# A helical minibinder against MraZ

The target, the transcriptional regulator MraZ from Pseudomonadota: MLGGVTHLNLDPKNRLAIPAKYRDILQSLSGGKIVITLESAQCLLIYPENEWGVVRDKVQNLPNSLHPLVKSYQRLVLGYAENLEIDKSGRVLLPAILKQMAKLDKEIVLVGMGNKFELWDKNSWHQETEKALQSSAEDLAQLLNGFNL

The starting design, a 77-residue minibinder: DDDDDDESEEERERRRRRREEKRQRIFEAALQLLFHMITQGDPDEGDIKLILDVIEKVNFTKEEKELLKAILEIVLQ

A model of the two together, with the target as the first chain:
């Protein structure tokens, strides 16, 4: 459904152009209505509005009186959530506070994750990808060290 | 090394603190994984098994175990 890695640039007004391959799907799913939020400072989360409803209900129902991390999580995901609509030219305006929190600059990466997108700064995405690749390389290096050649 | 009965009161207190700090870090990591499973959608079966394993094997308080289980139930709805 929602999949693929797309490298994009924010325009001078900090608008994100939604790739054409997703526009018909997003129109069909939620009428072009999306919700943008975050769960951490790594990247932004972009949901079709219908998928957001499922996540919102779960987060709202978390038992939040027993541990401060639960309430803190709710504040991030629910409190920073912004309802947006894709305009006629296929763009959305990123909320300034969310752009700042995810440290988005001009070069960004939109990652389809099935029911949602992740929106990354390009440098943060490269660091995340390199971390995963280095973990595999370390496994191979350990195997090679066992042969002592 | 061997079992050592000469452990000082200071060494016992440091070891107790390290275990409690480790337990707390594991609990917070389990919470973060559960939170991620909500925002991810379609929770991974391996992550579910990891949470259950952590709940069973780590010496959490009854309240902590009940919280992790309650959140896992919400994840799985």
């Amino acid at each position: 459904m929602l999949g693929g890695v797309t490298h994009l640039n924010l325009d001078p007004k900090n608008r994100l152009a939604i790739p054409a391959k997703y526009r018909d799907i997003l129109q069909s799913l939620s009428g072009g209505k999306i919700v943008i939020t975050l769960e951490s400072a790594q990247c932004l989360l972009i949901y079709p509005e219908n998928e957001w409803g499922v996540v919102r209900d779960k987060v709202q129902n978390l038992p939040n009186s027993l541990h401060p991390l639960v309430k803190s999580y709710q504040r991030l995901v629910l409190g920073y959530a912004e309802n947006l609509e894709i305009d006629k030219s296929g763009r959305v305006l990123l909320p300034a506070i969310l752009k700042q929190m995810a440290k988005l600059d001009k070069e960004i990466v939109l990652v389809g994750m099935g029911n949602k997108f992740e929106l990354w700064d390009k440098n943060s995405w490269h660091q995340e990808t390199e971390k995963a690749l280095q973990s595999s390389a370390e496994d191979l290096a350990q195997l090679l060290n066992g042969f002592n050649l | 090394d061997d079992d050592d009965d000469d452990e000082s009161e200071e060494e016992r207190e440091r070891r107790r603190r390290r275990r409690e700090e480790k337990r707390q870090r594991i609990f917070e990591a389990a919470l973060q994984l559960l939170f991620h499973m909500i925002t991810q959608g379609d929770p991974d079966e391996g992550d579910i098994k990891l949470i259950l394993d952590v709940i069973e094997k780590v010496n959490f308080t009854k309240e902590e175990k009940e919280l992790l289980k309650a959140i896992l139930e919400i994840v799985l709805q």

The site on MraZ comprised a largely hydrophobic stretch from V55 to V77, including K58, L62, H67 and Y73, and a neighboring patch around E39, L45, Y47 and K116. The binder met it with helices 1 and 3. All structures and effects described here were computed, with each predicted complex judged at its interface, and none was measured. Edited positions always belong to the binder.

## The hydrophobic face of helix 1

The starting sequence served as the running best for the first design, which changed F to A at position 35 and I to V at position 74. F35 had rested against target L69, V70 and Y73, and I74 against K58, N61 and L62. Predicted affinity decreased sharply. V74 kept its partners while A35 reached only Y73, so losing the ring was the likelier cause.

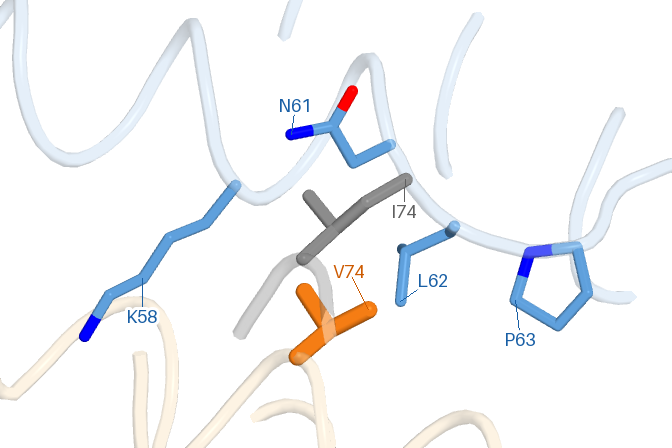
I to V at position 74 beside target K58, N61 and L62, with the old side chain gray, the new one orange and target residues blue. Throughout, dashed lines are the polar contacts of just the one model drawn; the text counts only contacts that most of the models share.

Next came E to A at position 28, which had touched target L69, and I to M at position 38, which had touched K58 and L62. The predicted effect was strongly negative. The complex could not be placed reliably, leaving no contacts to explain why.

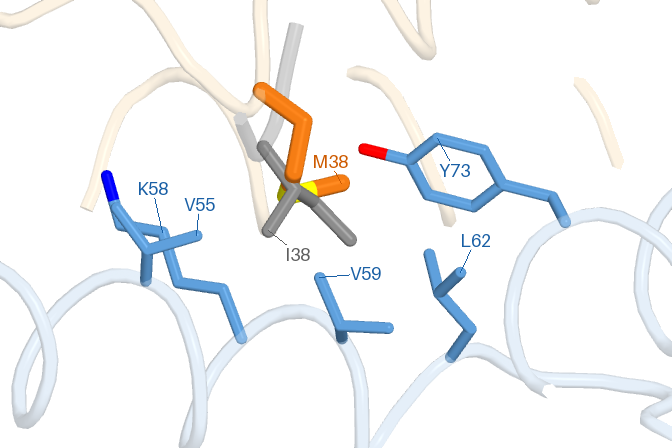
I to M at position 38, with target V55, K58, L62 and Y73.

E to Q at position 28, beside target L69, was then paired with V to K at position 75, whose hydrogen bond to target K58 involved backbone. The calculation heavily disfavored this design. Both contacts survived, but K75 brought a positive charge close to K58, suggesting repulsion.

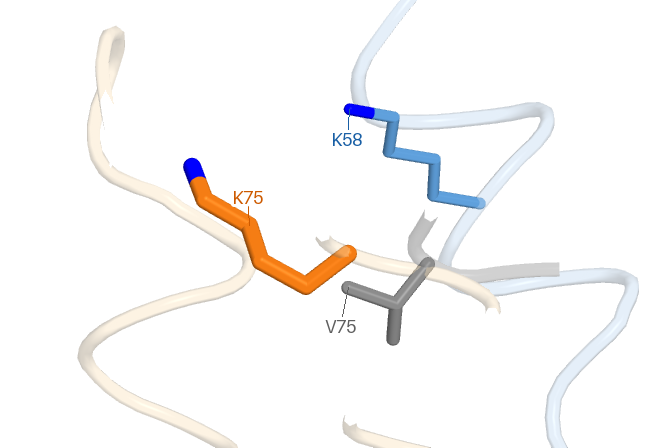
V to K at position 75, with target K58.

Another design changed L to S at position 31, which had lain against target H67 and L69, and Q to V at position 77, which had grazed K58. It was a poorer predicted binder. S31 only brushed L69, and this small polar residue probably covered the patch less well.

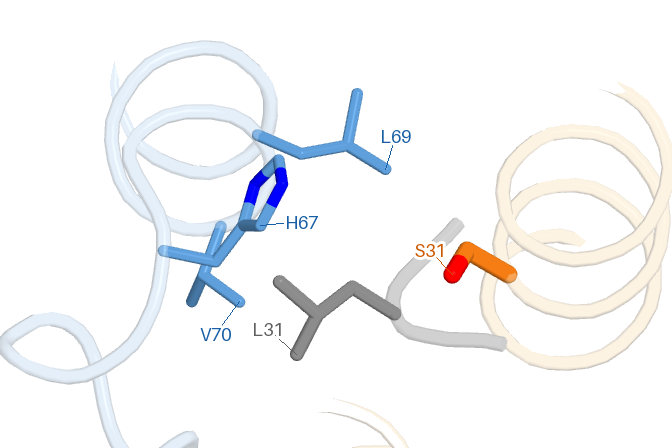
L to S at position 31, with target H67, L69 and V70.

F to I at position 27 and L to I at position 31 altered two neighbors of target H67, the latter also touching L69. Predicted affinity was essentially unchanged. I27 scarcely reached H67 but I31 held on to it, so aliphatic side chains apparently sufficed here.

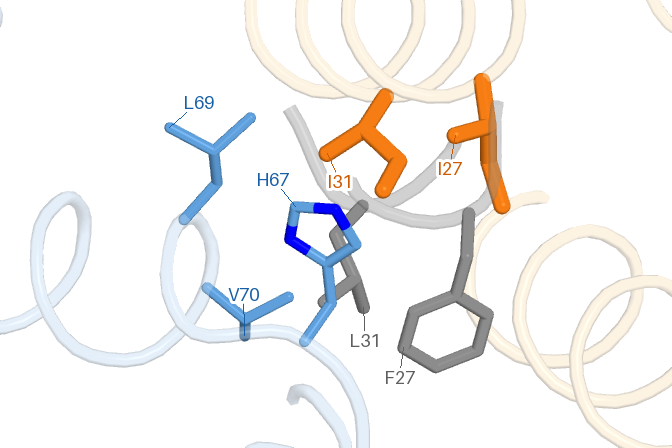
The isoleucine edits at positions 27 and 31, with target H67, L69 and V70.

I to K at position 38 came with L to F at position 67. The old residues had contacted target K58 and L62, and P63 and L66, respectively. This was a far poorer predicted binder, without a dependable pose. A lysine near K58 or a bulky ring near P63 could each have interfered.

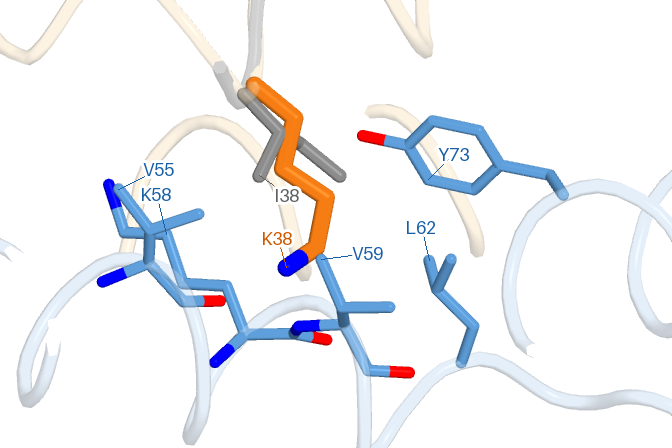
I to K at position 38, laid onto the earlier design's pose, with target V55, K58 and L62.

## The patch around Y73 and the target's C-terminal end

The next design changed L to M at position 33, which had no steady partner, and T to I at position 39. T39 had hydrogen-bonded to target E39, touched L45 and Y73, and made backbone-mediated bonds to Y47 and K116. Predicted affinity increased, and both edits entered the running best. I39 gave up the bond to E39 but extended its packing to V77 and K116, while M33 reached L140. Fuller nonpolar contact plausibly outweighed the lost bond.

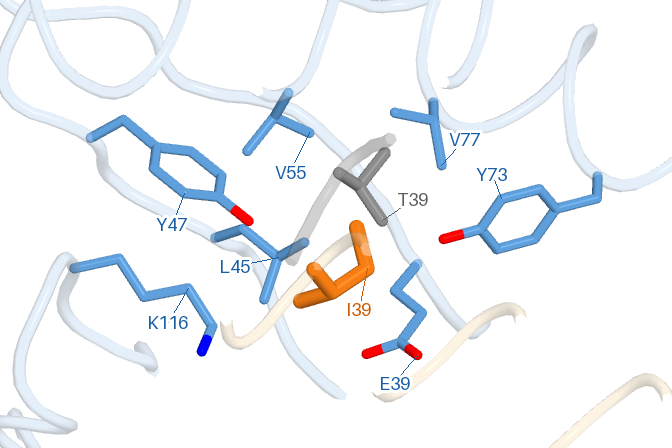
T to I at position 39, with target E39, L45, Y73, V77 and K116.

M to Q at position 33 and I to K at position 51 replaced residues that had, respectively, touched and grazed target L140. The predicted effect was neutral. Both newcomers contacted F147 and bonded to nearby target backbone. Since M33 proved dispensable, I39 probably explained the preceding gain.

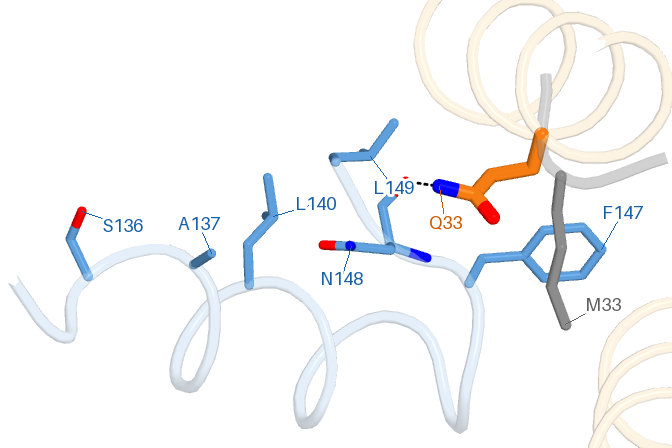
M to Q at position 33, with target L140, F147 and N148.

One design combined K to F at position 22, I to T at position 39, L to F at position 50 and L to I at position 67. K22 had touched target F147, I39 the patch around Y73, L50 target L140, and L67 the P63 to V70 stretch. The calculation disfavored it. T39 regained its bond to target E39 but lost V77, again suggesting that isoleucine fitted better, although I67 also shed contacts.

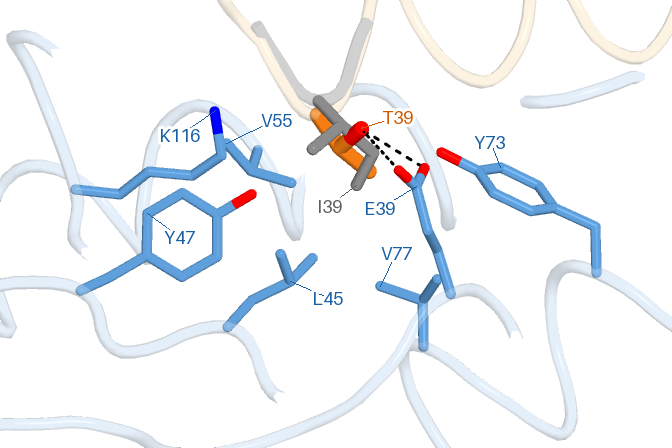
I to T at position 39, with target E39, L45, Y73 and V77.

A to I at position 29, loosely near target L140 and L143, accompanied F to A at position 35, which now covered L62, V70 and Y73. Predicted affinity fell steeply. I29 settled against L140, but A35 again retained only Y73, strengthening the case for the ring.

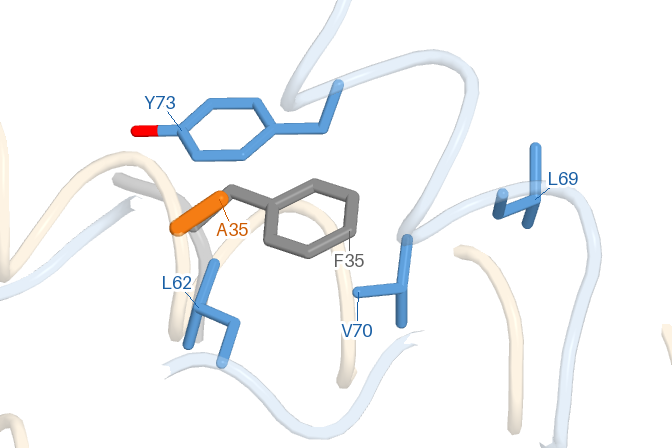
F to A at position 35, with target L62, L69, V70 and Y73.

Then came I to A at position 39, Q to K at position 40, V to L at position 58 and I to M at position 71. I39 had occupied the Y73 patch, and Q40 had hydrogen-bonded to target M113, N115 and K116. V58 had skimmed target L144, and I71 had touched L62 and P63. The predicted effect was severely negative, and no trustworthy pose emerged. Stripping position 39 and putting lysine near K116 were both plausible causes.

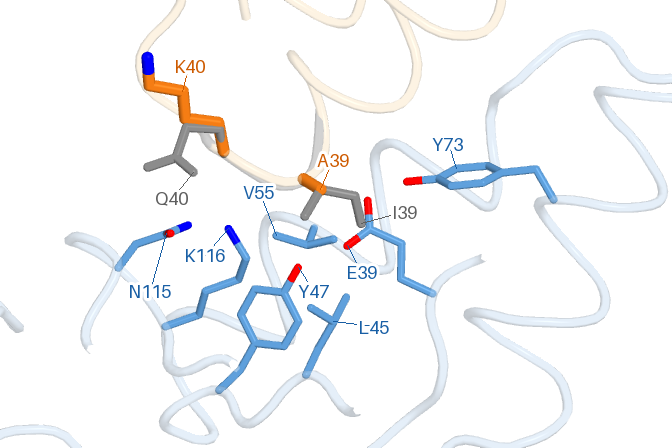
I to A at position 39 and Q to K at position 40, with target L45, Y73, N115 and K116.

The following design made K to M at position 22, A to V at position 30, L to I at position 31 and L to N at position 50. K22 had met target F147, L31 had met H67 and L69, and A30 and L50 had lain near L140. Predicted affinity held about level. M22 touched G146 and F147, I31 grazed L69, and V30 and N50 had no steady partners, suggesting that contact with L140 mattered little.

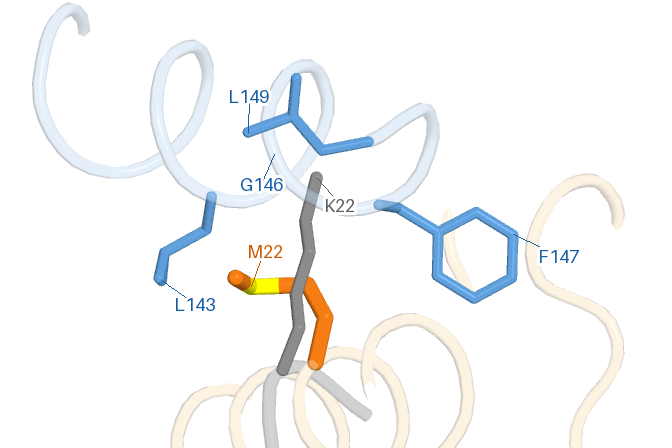
K to M at position 22, with target L143, G146 and F147.

## Both helices around K58 and L62

F to W at position 35, I to F at position 38, Q to V at position 40 and I to W at position 51 were tried together. F35 and I38 had flanked target L62, Q40 had bonded to the M113 to K116 loop, and I51 had brushed L140. The design was strongly disfavored by the calculation. Its placement was uncertain, so crowding and lost hydrogen bonds remained only possible explanations.

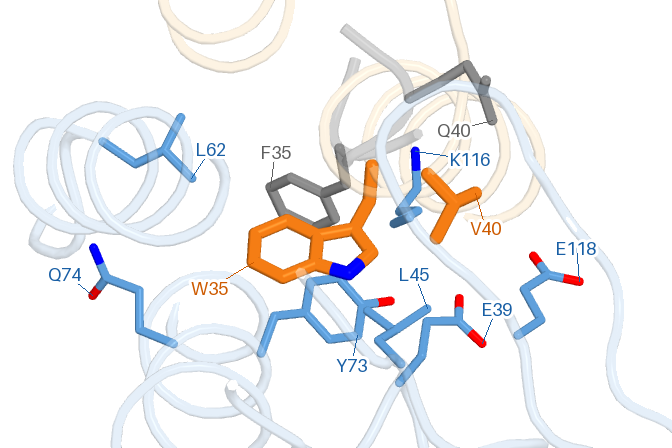
F to W at position 35 and Q to V at position 40, with target L62, Y73 and K116.

Another set comprised K to R at position 22, beside target F147, and three edits to residues touching target L62: F to L at position 35, I to F at position 38 and I to L at position 71. Predicted affinity dropped greatly. F38 reached V59 and Y73, but L35 kept only Y73, L71 left L62, and the binder's I39 lost Y47, Y73 and V77. Moving the ring from position 35 to 38 may have displaced the helix.

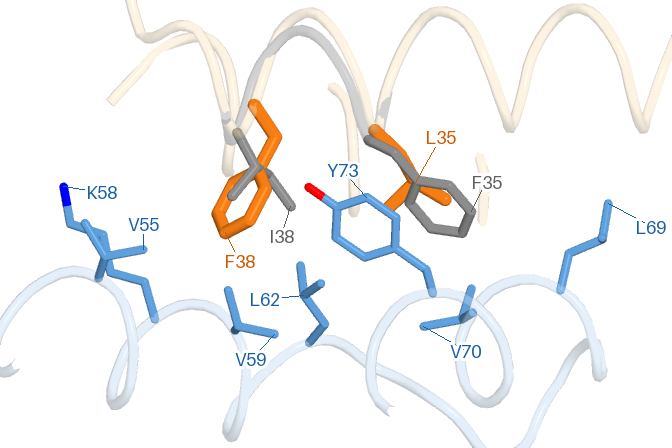
I to F at position 38 and F to L at position 35, with target V59, L62, V70 and Y73.

Q to N at position 24, which had no steady partner, was combined with Q to V at position 77, now linked to target K58 by a backbone hydrogen bond. The calculation showed no real preference. N24 stayed free and V77 merely grazed K58. This tolerance pointed to S31 as the source of the earlier loss involving V77.

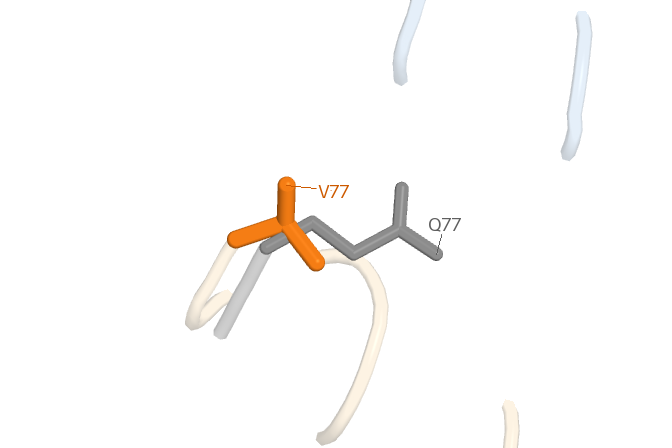
Q to V at position 77, with no target residue close enough to be drawn.

Next were F to L at position 27, A to L at position 29, L to G at position 67 and I to T at position 71. F27 had touched target H67, A29 had skimmed L140 and L143, L67 had spanned P63 to V70, and I71 had met L62 and P63. The predicted effect was positive, and all four edits joined the running best. L27 kept H67, T71 kept L62, and L29 and G67 made little or no contact. The binder's E28, L31 and I38 gained target H67, V70 and V55, respectively. A slimmer helix 3 perhaps let helix 1 settle closer, though no edit was isolated.

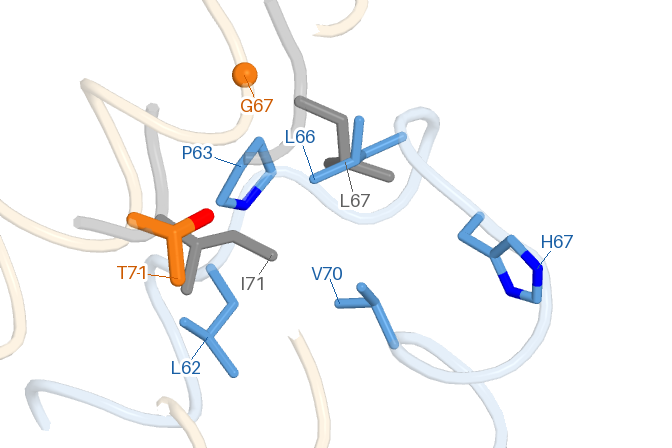
L to G at position 67 and I to T at position 71, with target L62, P63 and L66.

L to V at position 27 and E to M at position 28, both beside target H67, came with Q to I at position 40 and I to K at position 74. Q40 had bonded to target N115 and K116, and I74 had touched K58, N61 and L62. The result was a much poorer predicted binder with no reliable pose. Possible causes included the loss of glutamine's polar group and a new lysine near K58.

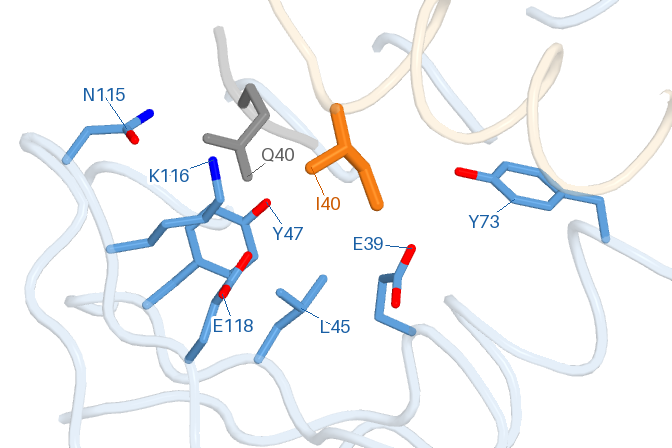
Q to I at position 40, with target E39, N115 and K116.

A further design changed I to R at position 26, which had no steady partner, and I to Y at position 74, against target K58, N61 and L62. Predicted affinity decreased by a wide margin. Y74 kept those partners and added a hydrogen bond to N61, R26 brushed G146, and the binder's I39 and E64 lost target V77 and L66. These modest shifts did not clearly explain the decline.

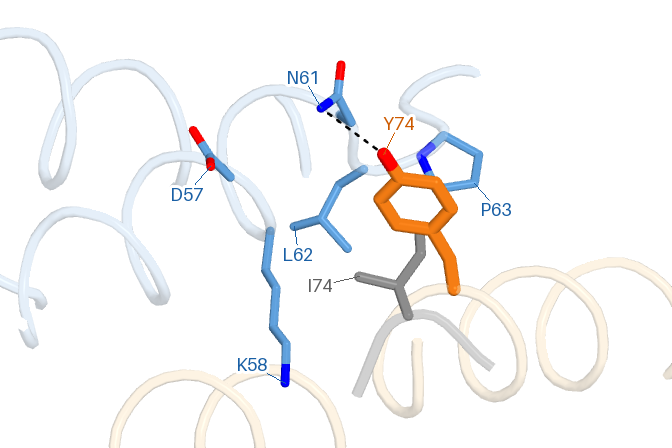
I to Y at position 74, with target K58, N61 and L62.

## The interface as a whole

The best design overall carried L27, L29, M33, I39, G67 and T71. It was a better predicted binder than the start, with a confidently modelled interface.

Its sequence: DDDDDDESEEERERRRRRREEKRQRILELALQMLFHMIIQGDPDEGDIKLILDVIEKVNFTKEEKEGLKATLEIVLQ

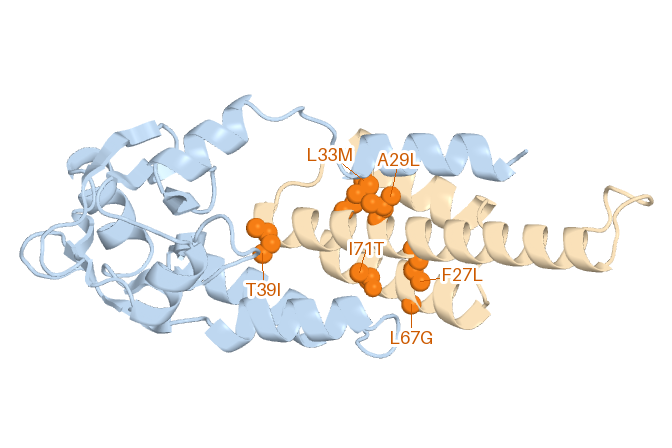
The final complex, with the target pale blue, the binder pale orange and side chains differing from the start as orange spheres.

The predictions favored a hydrophobic ridge on helix 1: phenylalanine at position 35 against target L62, L69, V70 and Y73, isoleucine at 38 against V55, K58 and L62, and isoleucine at 39 against L45, Y73 and V77. Leucine or isoleucine suited position 31. They also favored retaining E28 beside target H67 and L69, Q40 bonded to K116, and I74 beside L62, although these were only ever changed alongside other positions.

Small residues at 67 and 71 were favored as part of a combination, and contacts with the target's C-terminal end appeared largely interchangeable. The calculation argued against lysines near target K58 or K116, serine at 31, replacing F35, and larger side chains at 38 or 74.